# Minibinder design review: a bacterial HEPN domain-containing protein

Target, a bacterial HEPN domain-containing protein: MNDPQTEFARQWIKKAENDVITARQTLALEDGPTDTPCFHAQQAVEKSLKALLTVNSIVFPYTHDVIALLDMSIDLMAELACFREVCAELSAYGVDVRYPGDFVDPPREDAHSALKVAENITSLIKNKVDRLLANESGGSCKQ

Starting binder: MDEEIERIIEKNYSPEQRDALRAFFSSPDFKAFWAEIEAMGLSKELREMAVLLYELAGPSPEAPELIKQFMRSLARR

Predicted structure:
Amino acid sequence: MNDPQTEFARQWIKKAENDVITARQTLALEDGPTDTPCFHAQQAVEKSLKALLTVNSIVFPYTHDVIALLDMSIDLMAELACFREVCAELSAYGVDVRYPGDFVDPPREDAHSALKVAENITSLIKNKVDRLLANESGGSCKQ
Amino acid sequence: MDEEIERIIEKNYSPEQRDALRAFFSSPDFKAFWAEIEAMGLSKELREMAVLLYELAGPSPEAPELIKQFMRSLARR
Repeated sequence: MNDPQTEFARQWIKKAENDVITARQTLALEDGPTDTPCFHAQQAVEKSLKALLTVNSIVFPYTHDVIALLDMSIDLMAELACFREVCAELSAYGVDVRYPGDFVDPPREDAHSALKVAENITSLIKNKVDRLLANESGGSCKQ
Repeated sequence: MDEEIERIIEKNYSPEQRDALRAFFSSPDFKAFWAEIEAMGLSKELREMAVLLYELAGPSPEAPELIKQFMRSLARR
């Protein structure tokens, strides 16, 4: 039996992991862009949070607002609360800037920080989802 | 194209992204899926989530039925 919430949560996580890979590989280029890795870091966090909400059958708005998704997710996973400030910074990277002349490429160290946040959150959420799915599949008897 | 789908696209995507999405959401496969979603009597939030999940998983032939199962489950809550 394919549970929908399980299948879609796995697909969200796979997409989030692809975003992390893209951000990491782009940032490894010595003179590569810094805006693209930051965008993909924001996307990874957004998709990871959607995975967590999806596996818990929580309806969430059609949004790119990472803070809104995070605030819903803290009720499910309290350890995410410590990421609120860095997620607020990350949120700017997912917004298509309507004023190109005002957008300044992030400093490379900020892109590295964004990547680290995305790696941490994606890993924490993937591990939580994996634990939830392992328990749901009847692996309750350990003692 | 359905007015609700157009509103979702305009609300959430840049003009450049919208052209690719309009083609995706105008396909016969999506139209058939959307007709089934409309027939389910779902809340606005659930219909939007169904669109999001179709965008996530849409090329998969199993996705439309899986999305409908999820929407039924969420609607019963």

All structures and outcomes here are computed predictions, not experimental measurements.

## L53->F + F70->M

Binder L53 and F70 both touch target F8, and F70 also meets target P4, Q5, T54 and S57. The pair is expected to hurt badly. The binder cannot be placed reliably, perhaps because both mutations disturb the fit around F8.

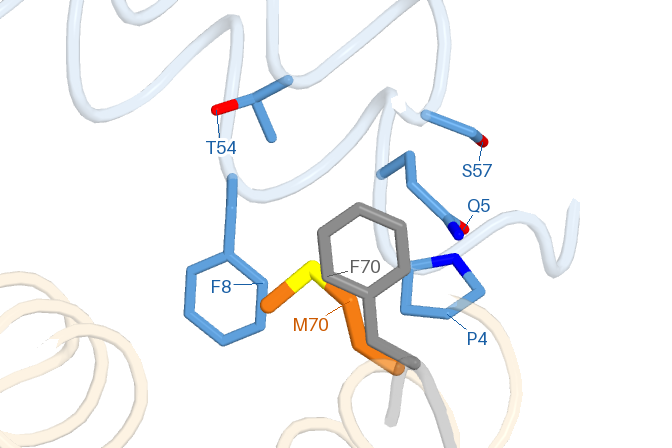
F70->M beside target P4, Q5, F8, T54 and S57, with the old side chain gray, the new orange and target residues blue. Throughout, dashed lines are the polar contacts of just the one model drawn; the text follows the consensus of the predictions, so the two can differ.

## E48->L + E55->Q

Binder E48 grazes target Y62, while E55 hydrogen-bonds to it. This variant is expected to hurt greatly. L48 rests against the ring, but Q55 loses the bond, suggesting that a carboxylate suits the tyrosine hydroxyl better than an amide.

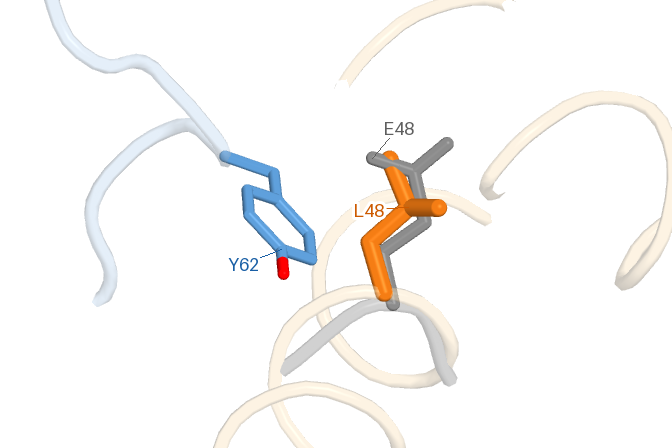
E48->L beside target Y62.

## S14->N + L56->E

Binder S14 brushes target R98; L56 lies against target F8, Q11, W12 and K15. Together the mutations are expected to hurt severely. No dependable complex emerges, plausibly because burying a charge beside aromatic rings is costly.

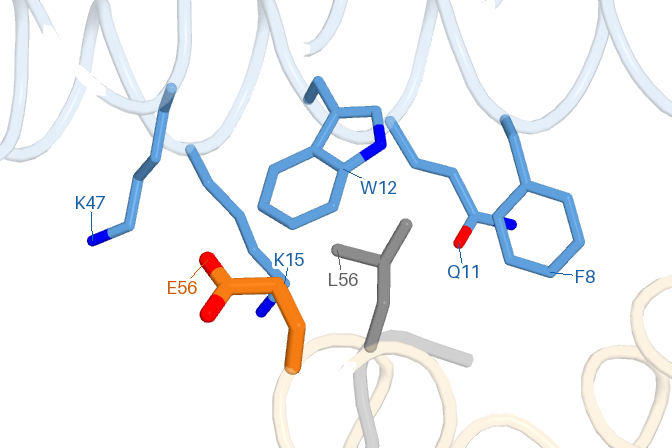
L56->E among target F8, Q11, W12, K15 and K47.

## L53->E + F70->S

Binder L53 and F70 share target F8, with F70 covering neighboring residues too. Replacing both is expected to hurt heavily. The binding mode becomes uncertain, probably because polar side chains remove F8's hydrophobic cover.

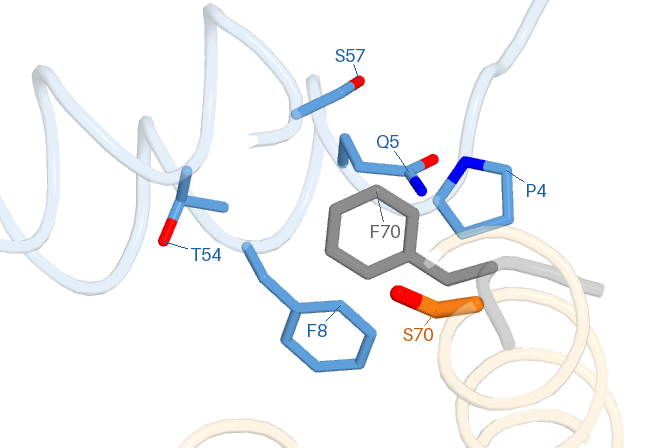
F70->S with target P4, Q5, F8, T54 and S57.

## L56->A + A57->V

Binder L56 spans target F8, Q11, W12 and K15, and A57 adjoins F8. The changes are expected to hurt sharply. No convincing arrangement remains; valine's extra bulk apparently cannot replace the neighboring leucine's reach.

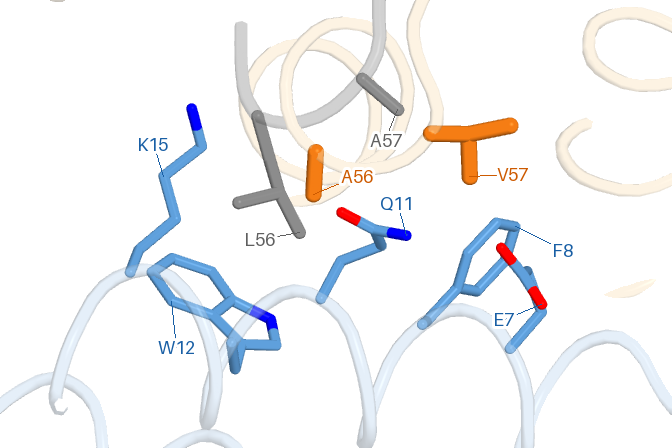
L56->A + A57->V facing target E7, F8, Q11, W12 and K15.

## Q69->R + S73->Q

On binder helix 5, Q69 touches target P4, while S73 has no lasting partner. This pair is expected to help and becomes the current lead. R69 keeps P4 and hydrogen-bonds to the backbone of target N2; Q73 bonds to target Q5. Longer polar side chains seem able to reach the target's N-terminal edge.

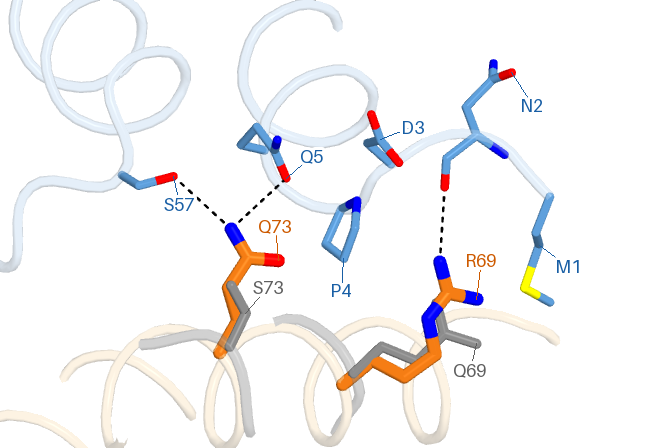
Q69->R + S73->Q near target N2, P4 and Q5.

## A57->Y + L74->M

In the current lead, A57 skims target F8 and Q11, and L74 contacts target S57 and V59. The variant is expected to hurt considerably. Y57 hydrogen-bonds to target E7 and M74 adds target I58, but binder F70 leaves target T54 and S57. The added bulk may displace existing packing.

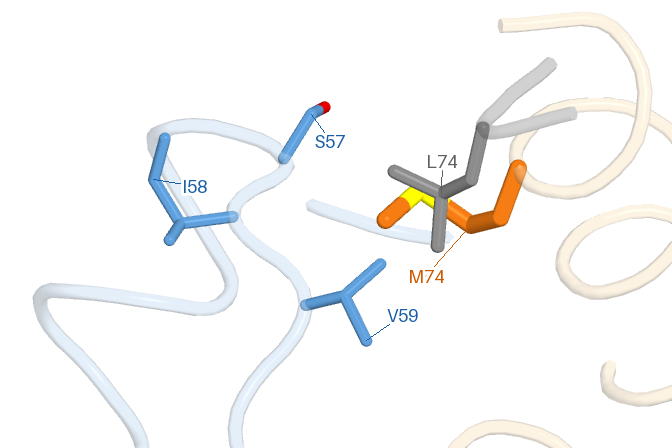
L74->M beside target S57, I58 and V59.

## Y13->F + E45->Y + M49->L

Binder Y13 touches and hydrogen-bonds to target Y62, E45 grazes target V59, and M49 covers V59 and F60. These mutations are expected to hurt badly. Placement becomes unreliable, which could reflect the missing hydroxyl or altered packing along the target loop.

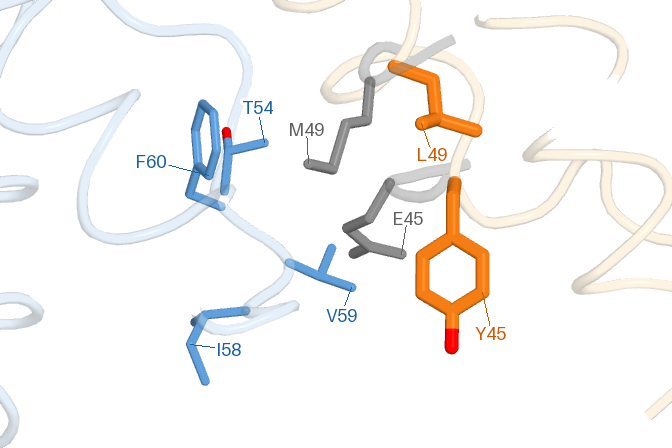
M49->L + E45->Y, overlaid on the earlier pose, with target T54, I58, V59 and F60.

## M49->F + L56->M + R69->A

Binder M49 meets target V59 and F60, L56 the target helix around W12, and R69 target N2 and P4. The combination is expected to hurt greatly. The binder shifts: M56 now meets target W12, K50, F60 and Y62, while binder I8 and N12 leave Y62. A69 loses the N2 bond. Reshaping helix 4 may unseat the interface.

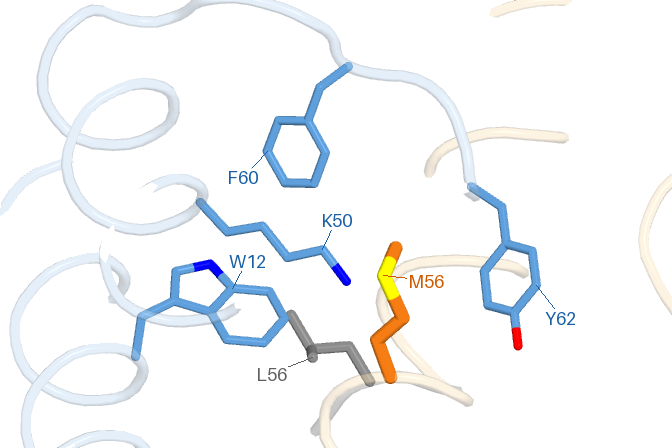
L56->M with target W12, K50, F60 and Y62, the old binder overlaid on the new pose.

## L52->N + E62->D + R69->K

Binder L52 contacts target W12, K50, F60 and Y62; R69 bonds to target N2; binder E62 has no stable contact. The variant is expected to make little difference and is not retained. N52 hydrogen-bonds to the backbone of target F60 and P61, possibly offsetting reduced packing and the lost N2 bond.

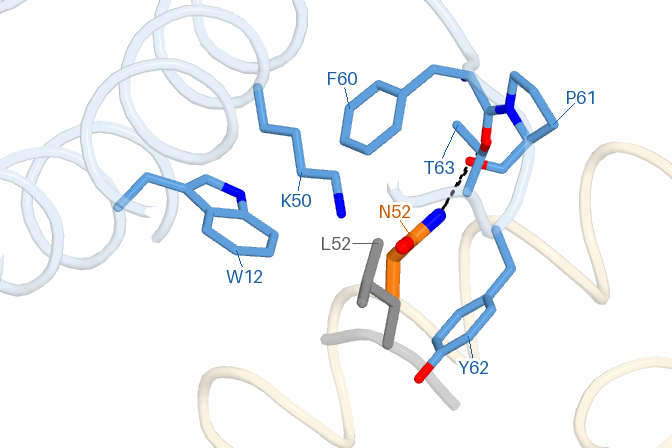
L52->N among target W12, K50, F60, P61 and Y62.

## L21->K + E38->K + F70->Y

Binder L21 and E38 lack steady target partners, while F70 sits among target P4, Q5, F8, T54 and S57. The set is expected to help, and all three mutations join the current lead. Y70 keeps P4, Q5 and F8 and hydrogen-bonds to T54's backbone; binder R77 gains a bond to S57's backbone. Keeping the ring while adding a hydroxyl is a plausible benefit, though the lysines may contribute.

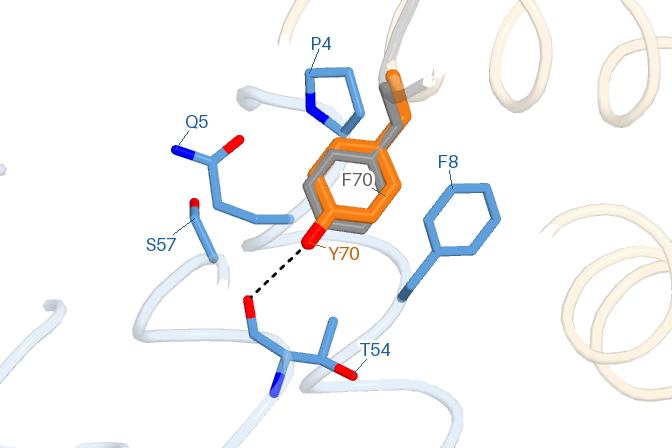
F70->Y among target P4, Q5, F8, T54 and S57.

## P15->Q + E16->D + L56->Y + Y70->N

Binder L56 and Y70 both contact target F8; P15 and E16 make no persistent contact. This set is expected to hurt severely. The complex is no longer dependably modelled, perhaps because position 70 loses its ring while position 56 is crowded.

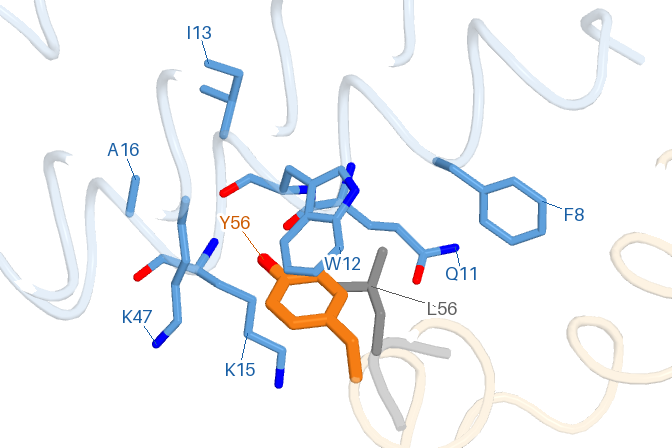
L56->Y, overlaid on the earlier pose, near target F8, Q11, W12 and K15.

## L46->M + P64->A + R77->Q

Binder L46 touches target V59, R77 bonds to target S57's backbone, and P64 has no regular partner. The mutations are expected neither to help nor to hurt appreciably, so the current lead stays. M46 and Q77 reproduce the old contacts, which likely explains the tolerance.

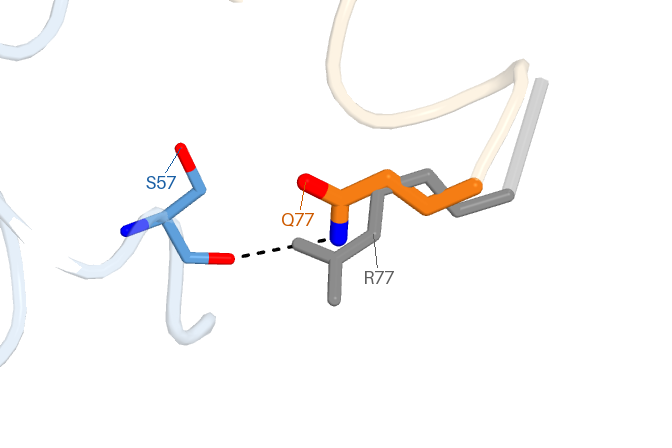
R77->Q beside target S57.

## L56->F + L66->A

Binder L56 meets target F8, Q11, W12 and K15; L66 meets target P4, E7 and F8. Changing both is expected to hurt. F56 loses F8, A66 retains only F8, and binder Y70 loses its bond to target T54. Coverage of the target's first helix probably suffers.

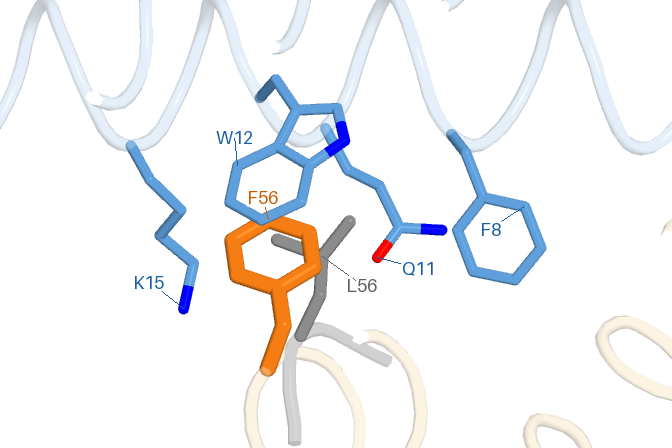
L56->F facing target F8, Q11, W12 and K15.

## E16->I + M49->Y + L52->M + L66->W

Binder M49 and L52 line the target loop around F60, L66 touches target P4, E7 and F8, and E16 lacks a steady partner. The variant is expected to hurt. Y49 and M52 keep their partners, but W66 holds only E7, and binder Y70's backbone bond to the target disappears. Tryptophan may be too large here.

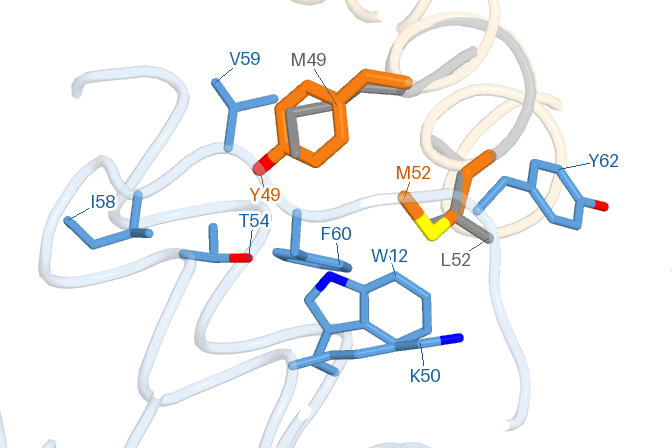
L52->M + M49->Y near target W12, K50, V59, F60 and Y62.

## P15->M + V51->F + L56->Y

Binder V51 touches target Y62, L56 spans target F8 to K15, and P15 has no lasting contact. These changes are expected to hurt heavily. F51 keeps Y62, while Y56 bonds to target Q11's backbone but loses F8. An aromatic ring seems to fit this site less well than leucine.

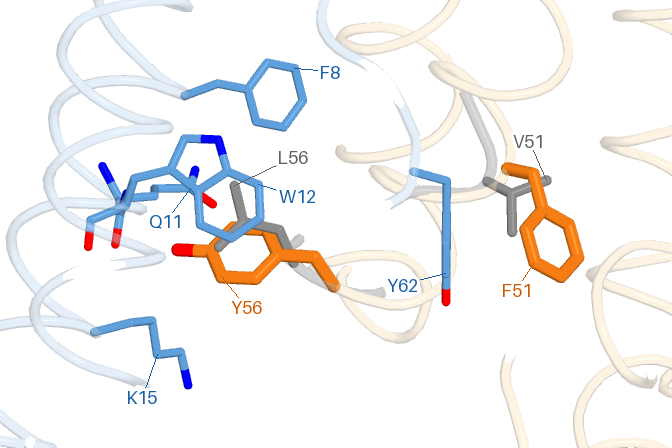
L56->Y + V51->F with target F8, Q11, W12, K15 and Y62.

## N12->Q + L46->K + E55->L

Binder N12 touches target Y62, E55 hydrogen-bonds to it, and L46 meets target V59. Together these mutations are expected to hurt. Q12 adds a bond to target H64 and K46 keeps V59, but L55 scarcely reaches Y62. Losing that hydrogen bond is a likely cost, as with E55->Q.

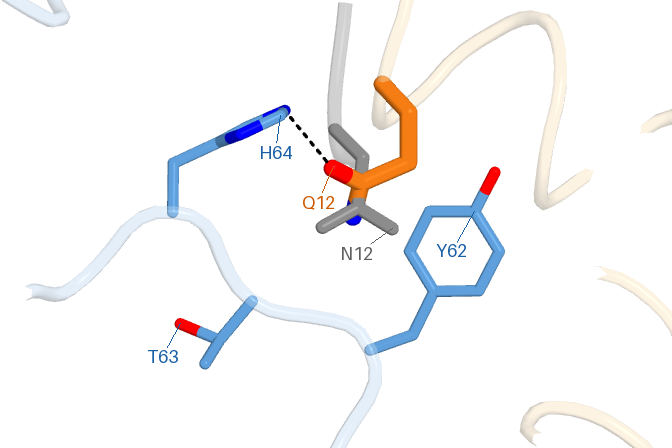
N12->Q beside target Y62, T63 and H64.

## F24->Y + E45->V + L52->A + R77->Q

Binder E45 grazes target V59, L52 contacts target W12, K50, F60 and Y62, and R77 bonds to target S57's backbone; F24 has no steady partner. The combination is expected to help and becomes the current lead. V45 covers target V59, F60 and P61, A52 retains only Y62, and Q77 preserves the S57 bond. Binder Y13 gains a bond to target H64. A hydrophobic residue at 45 and a smaller one at 52 may seat the target loop better, though neither is tested alone.

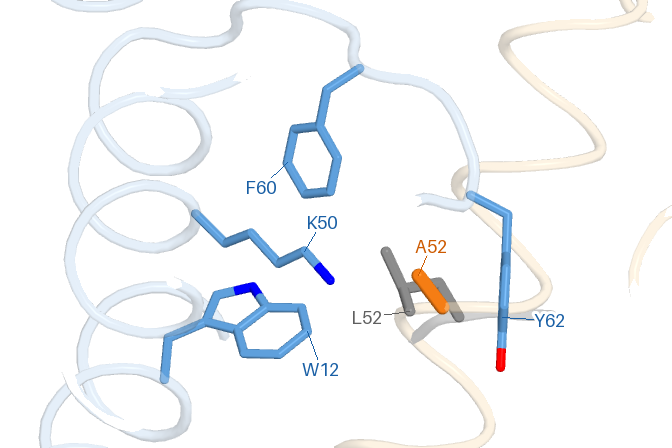
L52->A with target W12, K50, F60 and Y62.

## The resulting design

Best design overall: MDEEIERIIEKNYSPEQRDAKRAYFSSPDFKAFWAEIKAMGLSKVLREMAVALYELAGPSPEAPELIKRYMRQLARQ

It carries L21->K + F24->Y + E38->K + E45->V + L52->A + Q69->R + F70->Y + S73->Q + R77->Q. Together these are expected to help greatly relative to the start, and the interface is confidently modelled.

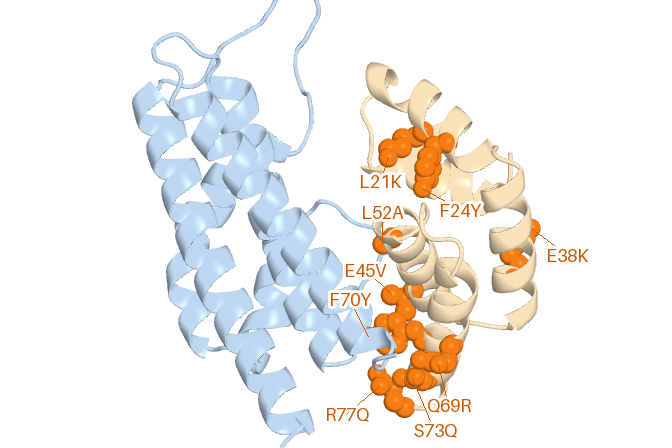
The final complex, with the target pale blue, the binder pale orange and mutated side chains as orange spheres.

## What this target wants

Around target F8 and W12, the predictions favor closely fitted hydrophobic side chains: binder L53, L56, A57, L66 and I67. Every variant replacing L56 fares worse, although each carries other mutations. Binder position 70 favors an aromatic ring, with tyrosine also reaching target T54's backbone.

Along the target loop from V59 to H64, they favor nonpolar binder residues at 45, 46 and 49, with Y13 and E55 hydrogen-bonding to target Y62. Binder position 52 accepts smaller side chains. At the rim, long polar residues such as binder Q73 and Q77 suit target Q5 and S57.

The predictions argue against charged or small polar residues facing target F8, bulky rings at binder positions 56, 57 and 66, and sacrificing the bonds to Y62. New contacts alone are a poor guide when established ones are lost.